Scientist: What surface does this minibinder cover?

Colleague: A patch of loops and neighbouring helix residues on a beta-lactamase hydrolase domain-containing protein from Corallococcus. It offers exposed backbone, small hydrophobic spots and charged side chains.

Scientist: Here is the target sequence: MATERIKLGERWTVELSQPTRERVEALAAEGFRSLVNLRTSEEVGQALSPDEEGAVARQHGLQYLHMPVPPSNLGTEAARKFDEAVARLPAPTLVHCASGRRAGLLTLTQVARAEGLSGDDAVARAERLGIELNDQAKSILRQYADGEGRR

And the 91-residue starting binder: NEDEGLSEEELEEKYKKIGEKISRELVNKYAEKYYKEYKSGKKNLQQIVAELQQKLLKELARKGMASDHVEDEKPKLMLELLKEKFKKLSQ

Predicted complex (target, then binder):
């Protein structure tokens, strides 16, 4: 596999798959302080349930956040909730879902806010980083970066 | 590249069909191996589907075919196919 994760500055890394148990066990030794899981408990194909993943992560010294985001519920409201949920997590933070698309989009909304990017600049950033966004995801990112809901 | 000239909707549908084909192939290829691990209690169905999902992601990446369907539809399809295969293997 050519790329398994994408680093977005010093704070964020997006995992392009769900981590294995062994992967979670190793994250603290790799320097990560936090792990964020965006999968819902009902999603099929989770090697560890979110609760089990949290137990492993905490056992190995990570702060763990389970913020379930169904793929059908991606939007600027999910981005606002993500912003609030991750605000106090120590960096560096690994963010994952099933394939990295939810994690990539939501993390990019945070990068756009932190760097003051316009919607177009945020999309260009995603392209430069190799984060694939379909038209719906680009629209969400633009809307969040350009929107009046910014703080 | 045969994807040139396709609308985003046409590409999505094409990738969805290719992903389904690969999902079926992966289940067929690995069903007997996974059945042994499942029967022995070494792995449960969720662990097996998670491994198959990773294999699917690798296959799609090699083909240059990113797809949102990997996160929802394909894991469900692979679970149902595994149940069918395991039922037959148990007979």
């Amino acid at each position: 596999m050519a790329t398994e994760r994408i680093k977005l500055g010093e704070r964020w890394t997006v995992e392009l798959s769900q981590p294995t148990r062994e992967r979670v066990e190793a994250l603290a030794a790799e320097g990560f302080r936090s792990l964020v899981n965006l999968r819902t408990s009902e999603e099929v194909g989770q090697a560890l349930s979110p609760d089990e993943e949290g137990a492993v992560a905490r056992q190995h010294g990570l702060q763990y956040l389970h913020m379930p985001v169904p793929p059908s519920n991606l939007g600027t409201e999910a981005a606002r909730k993500f912003d609030e949920a991750v605000a106090r997590l120590p960096a560096p933070t690994l963010v994952h879902c099933a394939s990295g698309r939810r994690a990539g989009l939501l993390t990019l909304t945070q990068v756009a806010r932190a760097e003051g990017l316009s919607g177009d600049d945020a999309v260009a950033r995603a392209e430069r980083l190799g984060i694939e966004l379909n038209d719906q995801a680009k629209s969400i990112l633009r809307q969040y970066a350009d929107g009046e809901g910014r703080r | 590249n045969e994807d040139e000239g396709l609308s985003e909707e046409e590409l999505e549908e094409k990738y969805k069909k290719i992903g389904e084909k690969i999902s079926r192939e992966l289940v067929n290829k690995y069903a007997e191996k996974y059945y042994k691990e499942y029967k022995s209690g070494k792995k449960n169905l969720q662990q097996i589907v998670a491994e198959l999902q990773q294999k699917l992601l690798k296959e799609l990446a090699r083909k240059g075919m990113a797809s949102d369907h990997v996160e929802d539809e394909k894991p469900k399809l692979m679970l149902e196919l595994l149940k069918e295969k395991f039922k037959k293997l148990s007979q």

What is the evidence for each mutation?

Colleague: Every structure and outcome is computed, with nothing measured in a lab. Each candidate is built on the current lead and compared with it.

Scientist: Is L79V predicted to be neutral for binding?

Colleague: No, it's predicted to be very detrimental. Binder L79, in helix 3, rests against target V44, and with valine no reliable binding arrangement emerges. The shorter side chain may fail to reach that hydrophobic spot. The starting design stays.

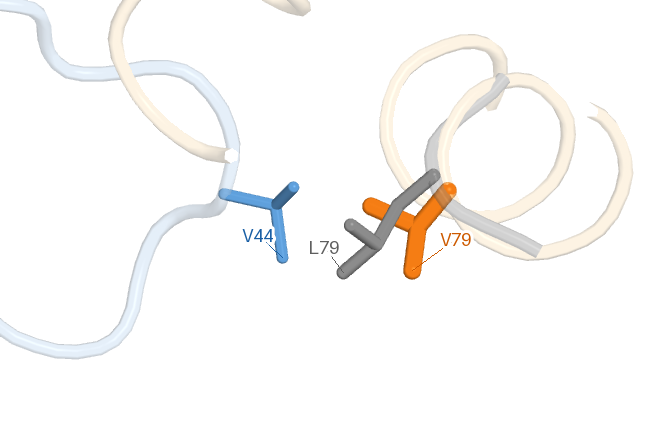
L79V overlaid on the earlier design's pose near target V44, with the old side chain gray, the new one orange and the target blue. These views use one predicted model apiece and draw its polar contacts as dashes; the description keeps to bonds found in a majority of the models.

Scientist: Rate A61R: helps, hurts, or neutral?

Colleague: It helps greatly in the prediction. Alanine, in helix 2, has no lasting contact, whereas arginine lies against target L16 and hydrogen-bonds to the backbones of target L16 and S99. Its reach and hydrogen-bond donors probably let it bridge those loops. Binder S67 also gains hydrogen bonds to target E132, though binder D68 now sits near that like charge. This becomes the current lead.

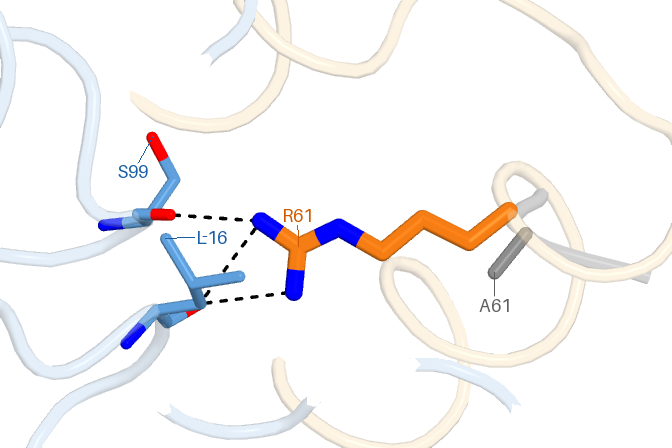
A61R with target L16 and S99.

Scientist: Briefly, what is the expected effect of E71D?

Colleague: Essentially none is expected. Either acid at this helix 3 position touches target A98, hydrogen-bonds to S99 and forms a salt bridge with R102, so the shorter one apparently reaches well enough. The current lead keeps glutamate.

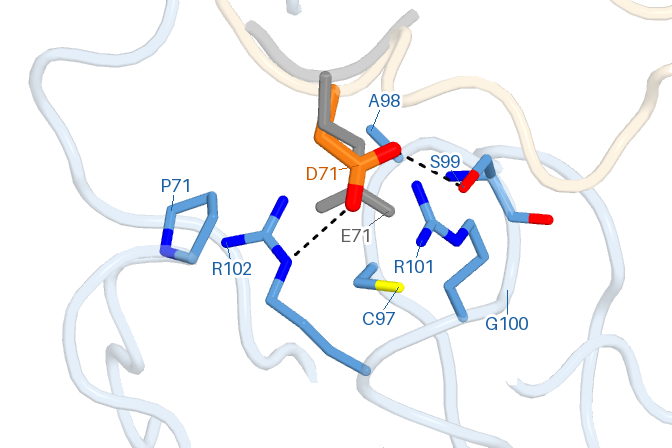
E71D with target A98, S99, R101 and R102.

Scientist: Suppose someone swaps in Q53I. Is that an upgrade?

Colleague: No, it's predicted to be a wash. Isoleucine loses the hydrogen bond from this helix 2 position to target Q18 and adds no steady contact, suggesting that bond contributes little. The mutation isn't kept.

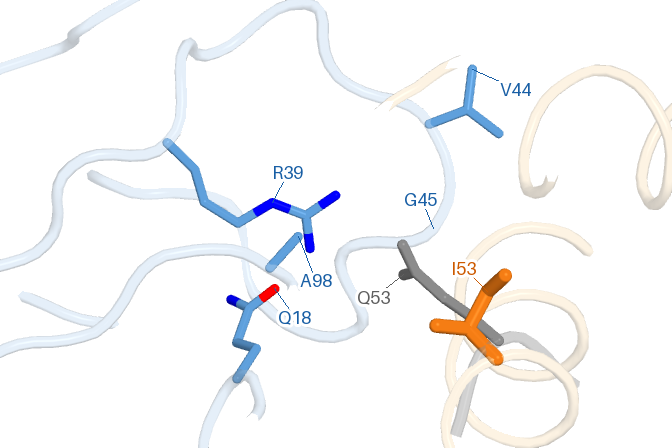
Q53I with target Q18 and R39.

Scientist: Identify the impact of Q46G/L57R on predicted binding strength.

Colleague: Predicted strength falls sharply. In helix 2, binder Q46 hydrogen-bonds to the backbone of target G45, and binder L57 sits against target S99. The candidate cannot be placed confidently. Glycine may loosen the helix, or arginine may crowd the interface, but their effects can't be separated. Neither is kept.

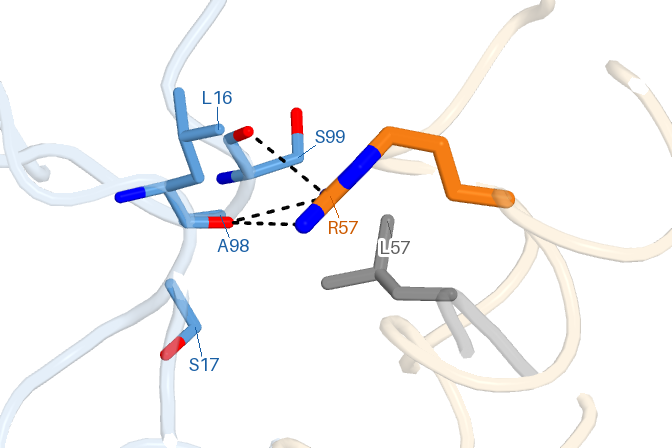
L57R with target L16, S17, A98 and S99.

Scientist: Would Q46R/Q53L/L79F be expected to bind any differently from the current lead?

Colleague: Yes, much more weakly, by prediction. Binder R46 trades the bond to target G45 for contacts with target Q46 and a salt bridge to target E52. Meanwhile, binder L53 loses target Q18, binder F79 loses target V44, and binder S67 loses target E132. Losing V44 is a plausible cause given L79V, though this candidate doesn't isolate it. All are dropped.

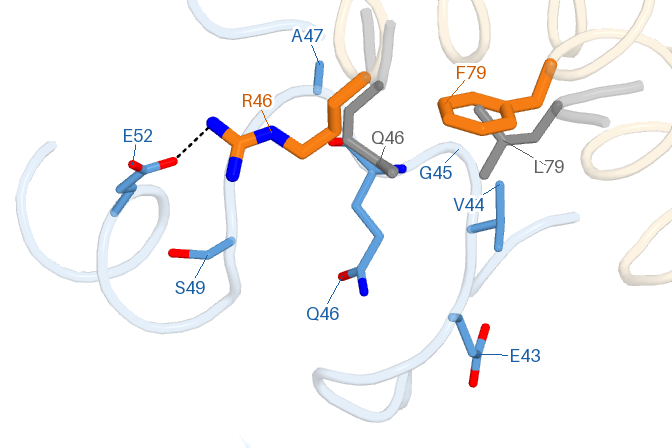
Q46R and L79F with target V44, G45, Q46 and E52.

Scientist: Is K76V a neutral change?

Colleague: Yes, neutral as modelled. Lysine and valine both touch target V44 from helix 3, so the contact probably needs only some hydrocarbon, with the charge mattering little. Lysine stays.

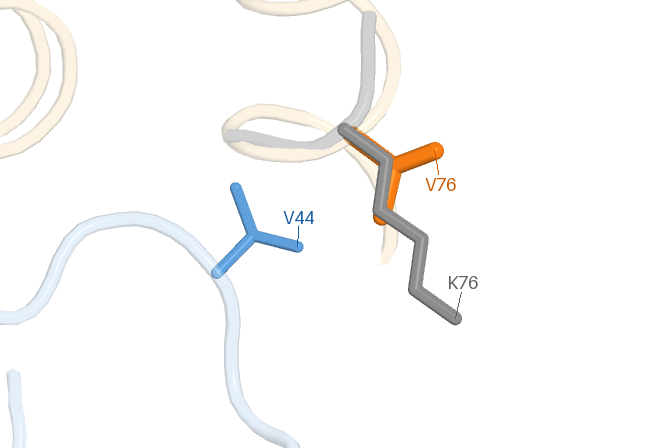
K76V with target V44.

Scientist: How does V49Y rate: helpful, harmful, or neutral?

Colleague: Very harmful, in the prediction. Binder V49, in helix 2, fits against target G45, and tyrosine leaves no dependable pose. Glycine allows a close approach to the target backbone, where a large ring probably lacks room. Valine stays.

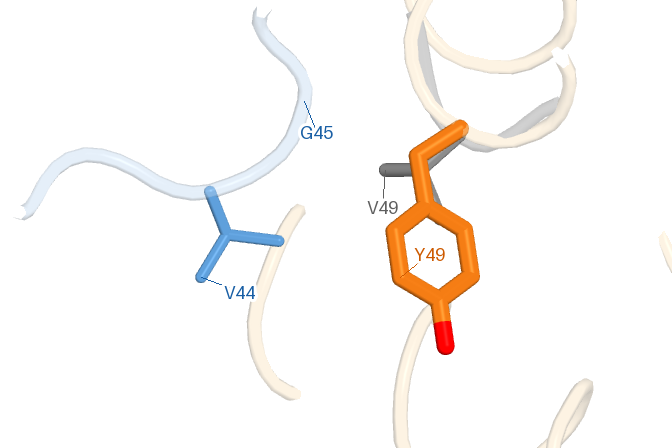
V49Y overlaid on the earlier design's pose, with target V44 and G45.

Scientist: For my report, what is the expected effect of R61H?

Colleague: It's expected to diminish binding greatly. Histidine holds none of arginine's contacts with target L16 and S99, and a new salt bridge from binder E71 to target R101 doesn't compensate. Like alanine, histidine seems too short to bridge the loops. Arginine stays.

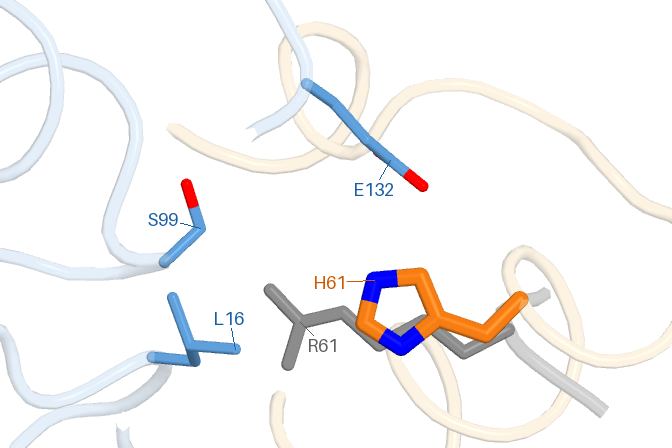
R61H with target L16, S99 and E132.

Scientist: Suppose Q54R/A66P goes in. Would that be an upgrade?

Colleague: Yes, a predicted upgrade. Binder Q54, in helix 2, only grazes target S17, while arginine hydrogen-bonds to it and to the backbone of target Q18. Binder loop position 66 just brushes target E132 before and after. The new bonds may explain the gain, but proline could also stiffen the loop. Both mutations join A61R in the current lead.

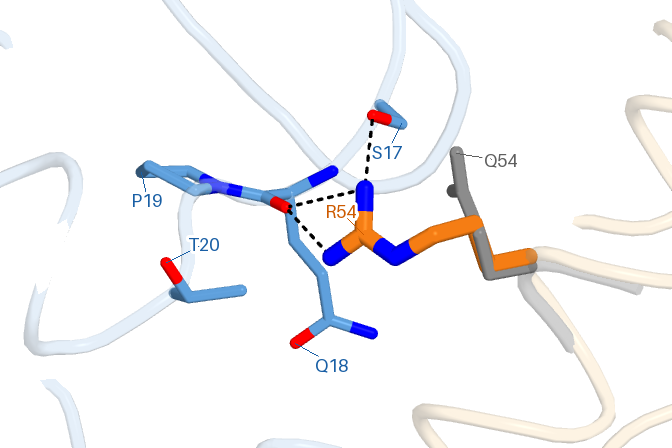
Q54R with target S17, Q18, P19 and T20.

Scientist: What impact does Q46D/A50P have on computed binding strength?

Colleague: Computed strength decreases steeply. In the current lead, binder Q46 bonds to the backbone of target G45, and binder A50 nestles against target G45 and A47. The candidate has no convincing docked arrangement. Proline may distort helix 2, and aspartate cannot donate a side-chain hydrogen bond as glutamine can. Either could be responsible, and neither is kept.

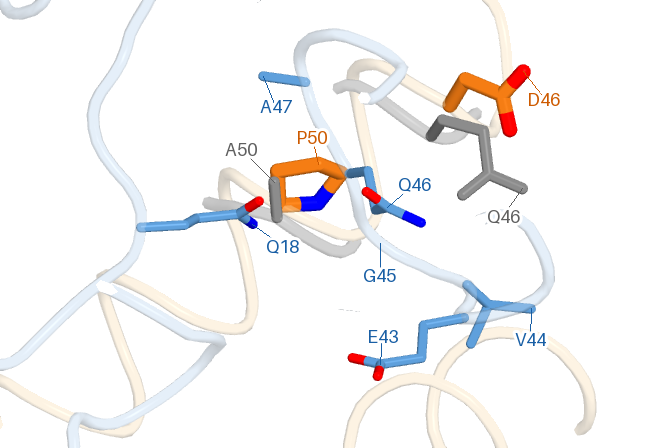
Q46D/A50P with target G45, Q46 and A47.

Scientist: Would M65R/H69S/E71D make any difference to predicted binding?

Colleague: Yes, it's predicted to bind more strongly. Binder M65, in the loop, has no steady contact, and arginine there sits near target R101, a like charge. Helix 3 position 69 engages the target with neither residue. Binder D71 keeps the contacts with target A98, S99 and R102 but no longer leans on R101.

Those contacts don't explain the gain, which may arise elsewhere. In helix 1, binder E8 and E12 gain salt bridges to target K138 and R101, respectively. Binder Q53 switches from target Q18 to R39, and binder S67 releases target E132. E71D alone was neutral earlier, but all three mutations enter the current lead together.

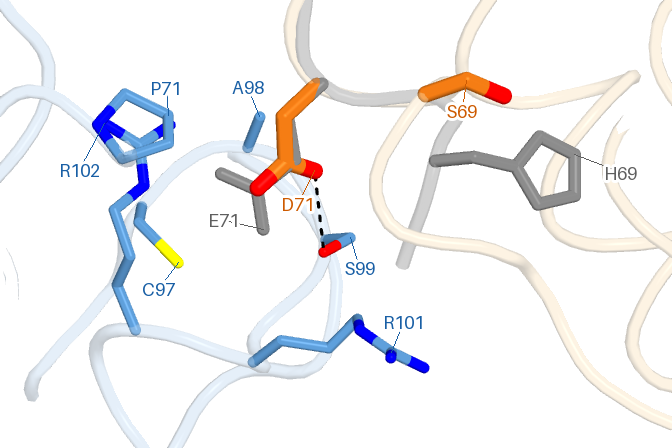
H69S and E71D with target A98, S99, R101 and R102.

Scientist: Is Q47Y/L57I neutral as far as modelled binding goes?

Colleague: Yes, it's predicted to be neutral. In helix 2, tyrosine touches target A47 just as glutamine does, while isoleucine keeps target S99 but loses S17. Binder Q53 and R54 gain contacts around target Q18 and P19 without a net benefit. The current lead is unchanged.

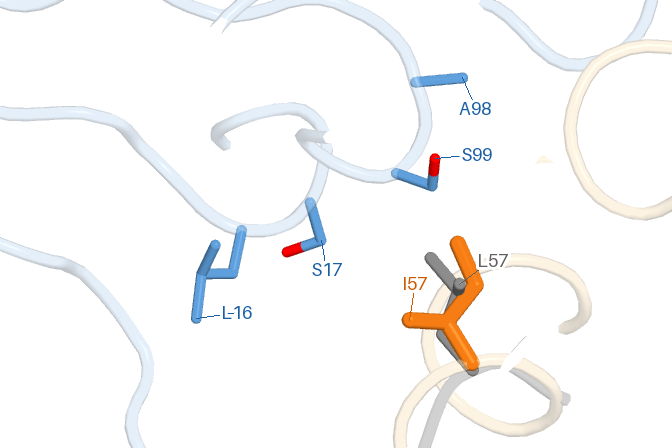
L57I with target L16, S17, A98 and S99.

Scientist: Rate R65L: helps, hurts, or neutral?

Colleague: It hurts predicted binding. Leucine removes the like charge near target R101 but makes no lasting contact. Binder S67 regains target E132 and binder V49 picks up target V44, yet the salt bridges from binder E8 and E12 disappear. Arginine may therefore help indirectly, since those bridges accompany it and are missing with methionine or leucine. It stays.

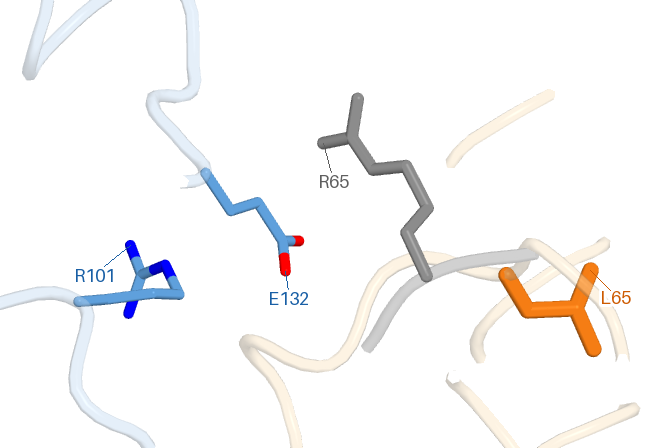
R65L with target R101 and E132.

Scientist: In short, what should I expect from E8K/R54S/L57A?

Colleague: Much weaker predicted binding. Binder K8 loses the salt bridge to target K138 and only skims D135, despite their opposite charges. Binder S54 gives up the hydrogen bonds to target S17 and Q18, and binder A57 hardly reaches target S99. The salt bridges from binder E12 to target R101 and binder R61 to target E132 also go. No single mutation can be blamed, and none is kept.

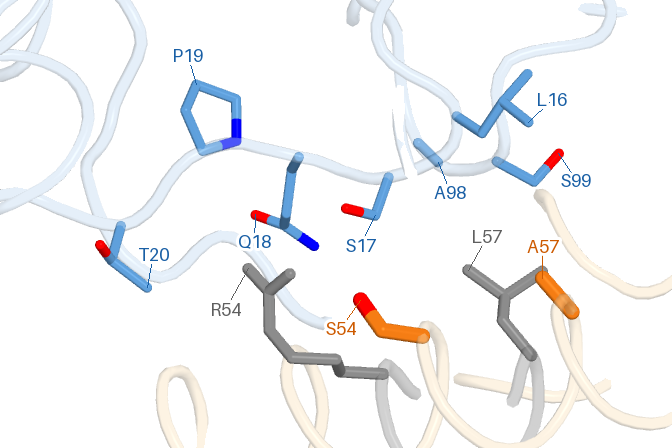
R54S and L57A with target S17, Q18 and S99.

Scientist: Which design comes out best overall?

Colleague: The one carrying Q54R/A61R/M65R/A66P/H69S/E71D. It is predicted to bind far better than the start, with a confidently modelled interface.

Its sequence is: NEDEGLSEEELEEKYKKIGEKISRELVNKYAEKYYKEYKSGKKNLQQIVAELQRKLLKELRRKGRPSDSVDDEKPKLMLELLKEKFKKLSQ

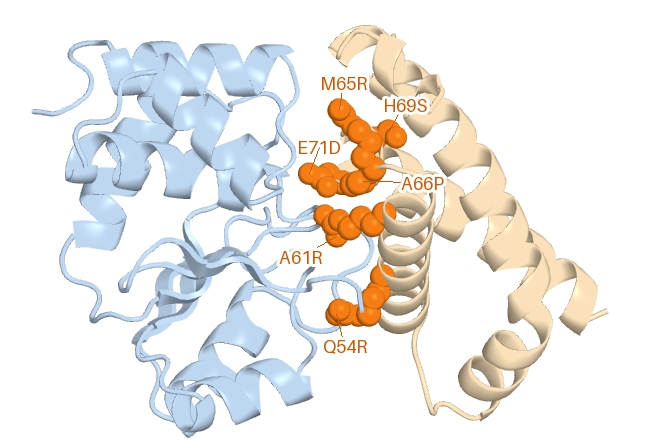
The final complex, with the target pale blue, the binder pale orange and side chains that differ from the start as orange spheres.

Scientist: So what does this target want from a binder?

Colleague: The predictions favor long hydrogen-bond donors reaching its loop backbones, most clearly arginine at binder 61 and probably at 54. They favor compact side chains at binder 49 and probably 50 against target G45, leucine at binder 79 against target V44, and leucine or isoleucine at binder 57 against target S99. Acids at binder 8, 12, 68 and 71 meet target K138, R101 and R102, with arginine at binder 65 apparently supporting the helix 1 bridges. Binder positions 47, 53 and 76 look more tolerant.

The predictions argue against shortening binder 61 or 79, a bulky ring at 49, and leucine at 65. With less certainty, because those mutations come in groups, they also disfavor proline within helix 2, replacing binder Q46, and a tiny or charged side chain at binder 57.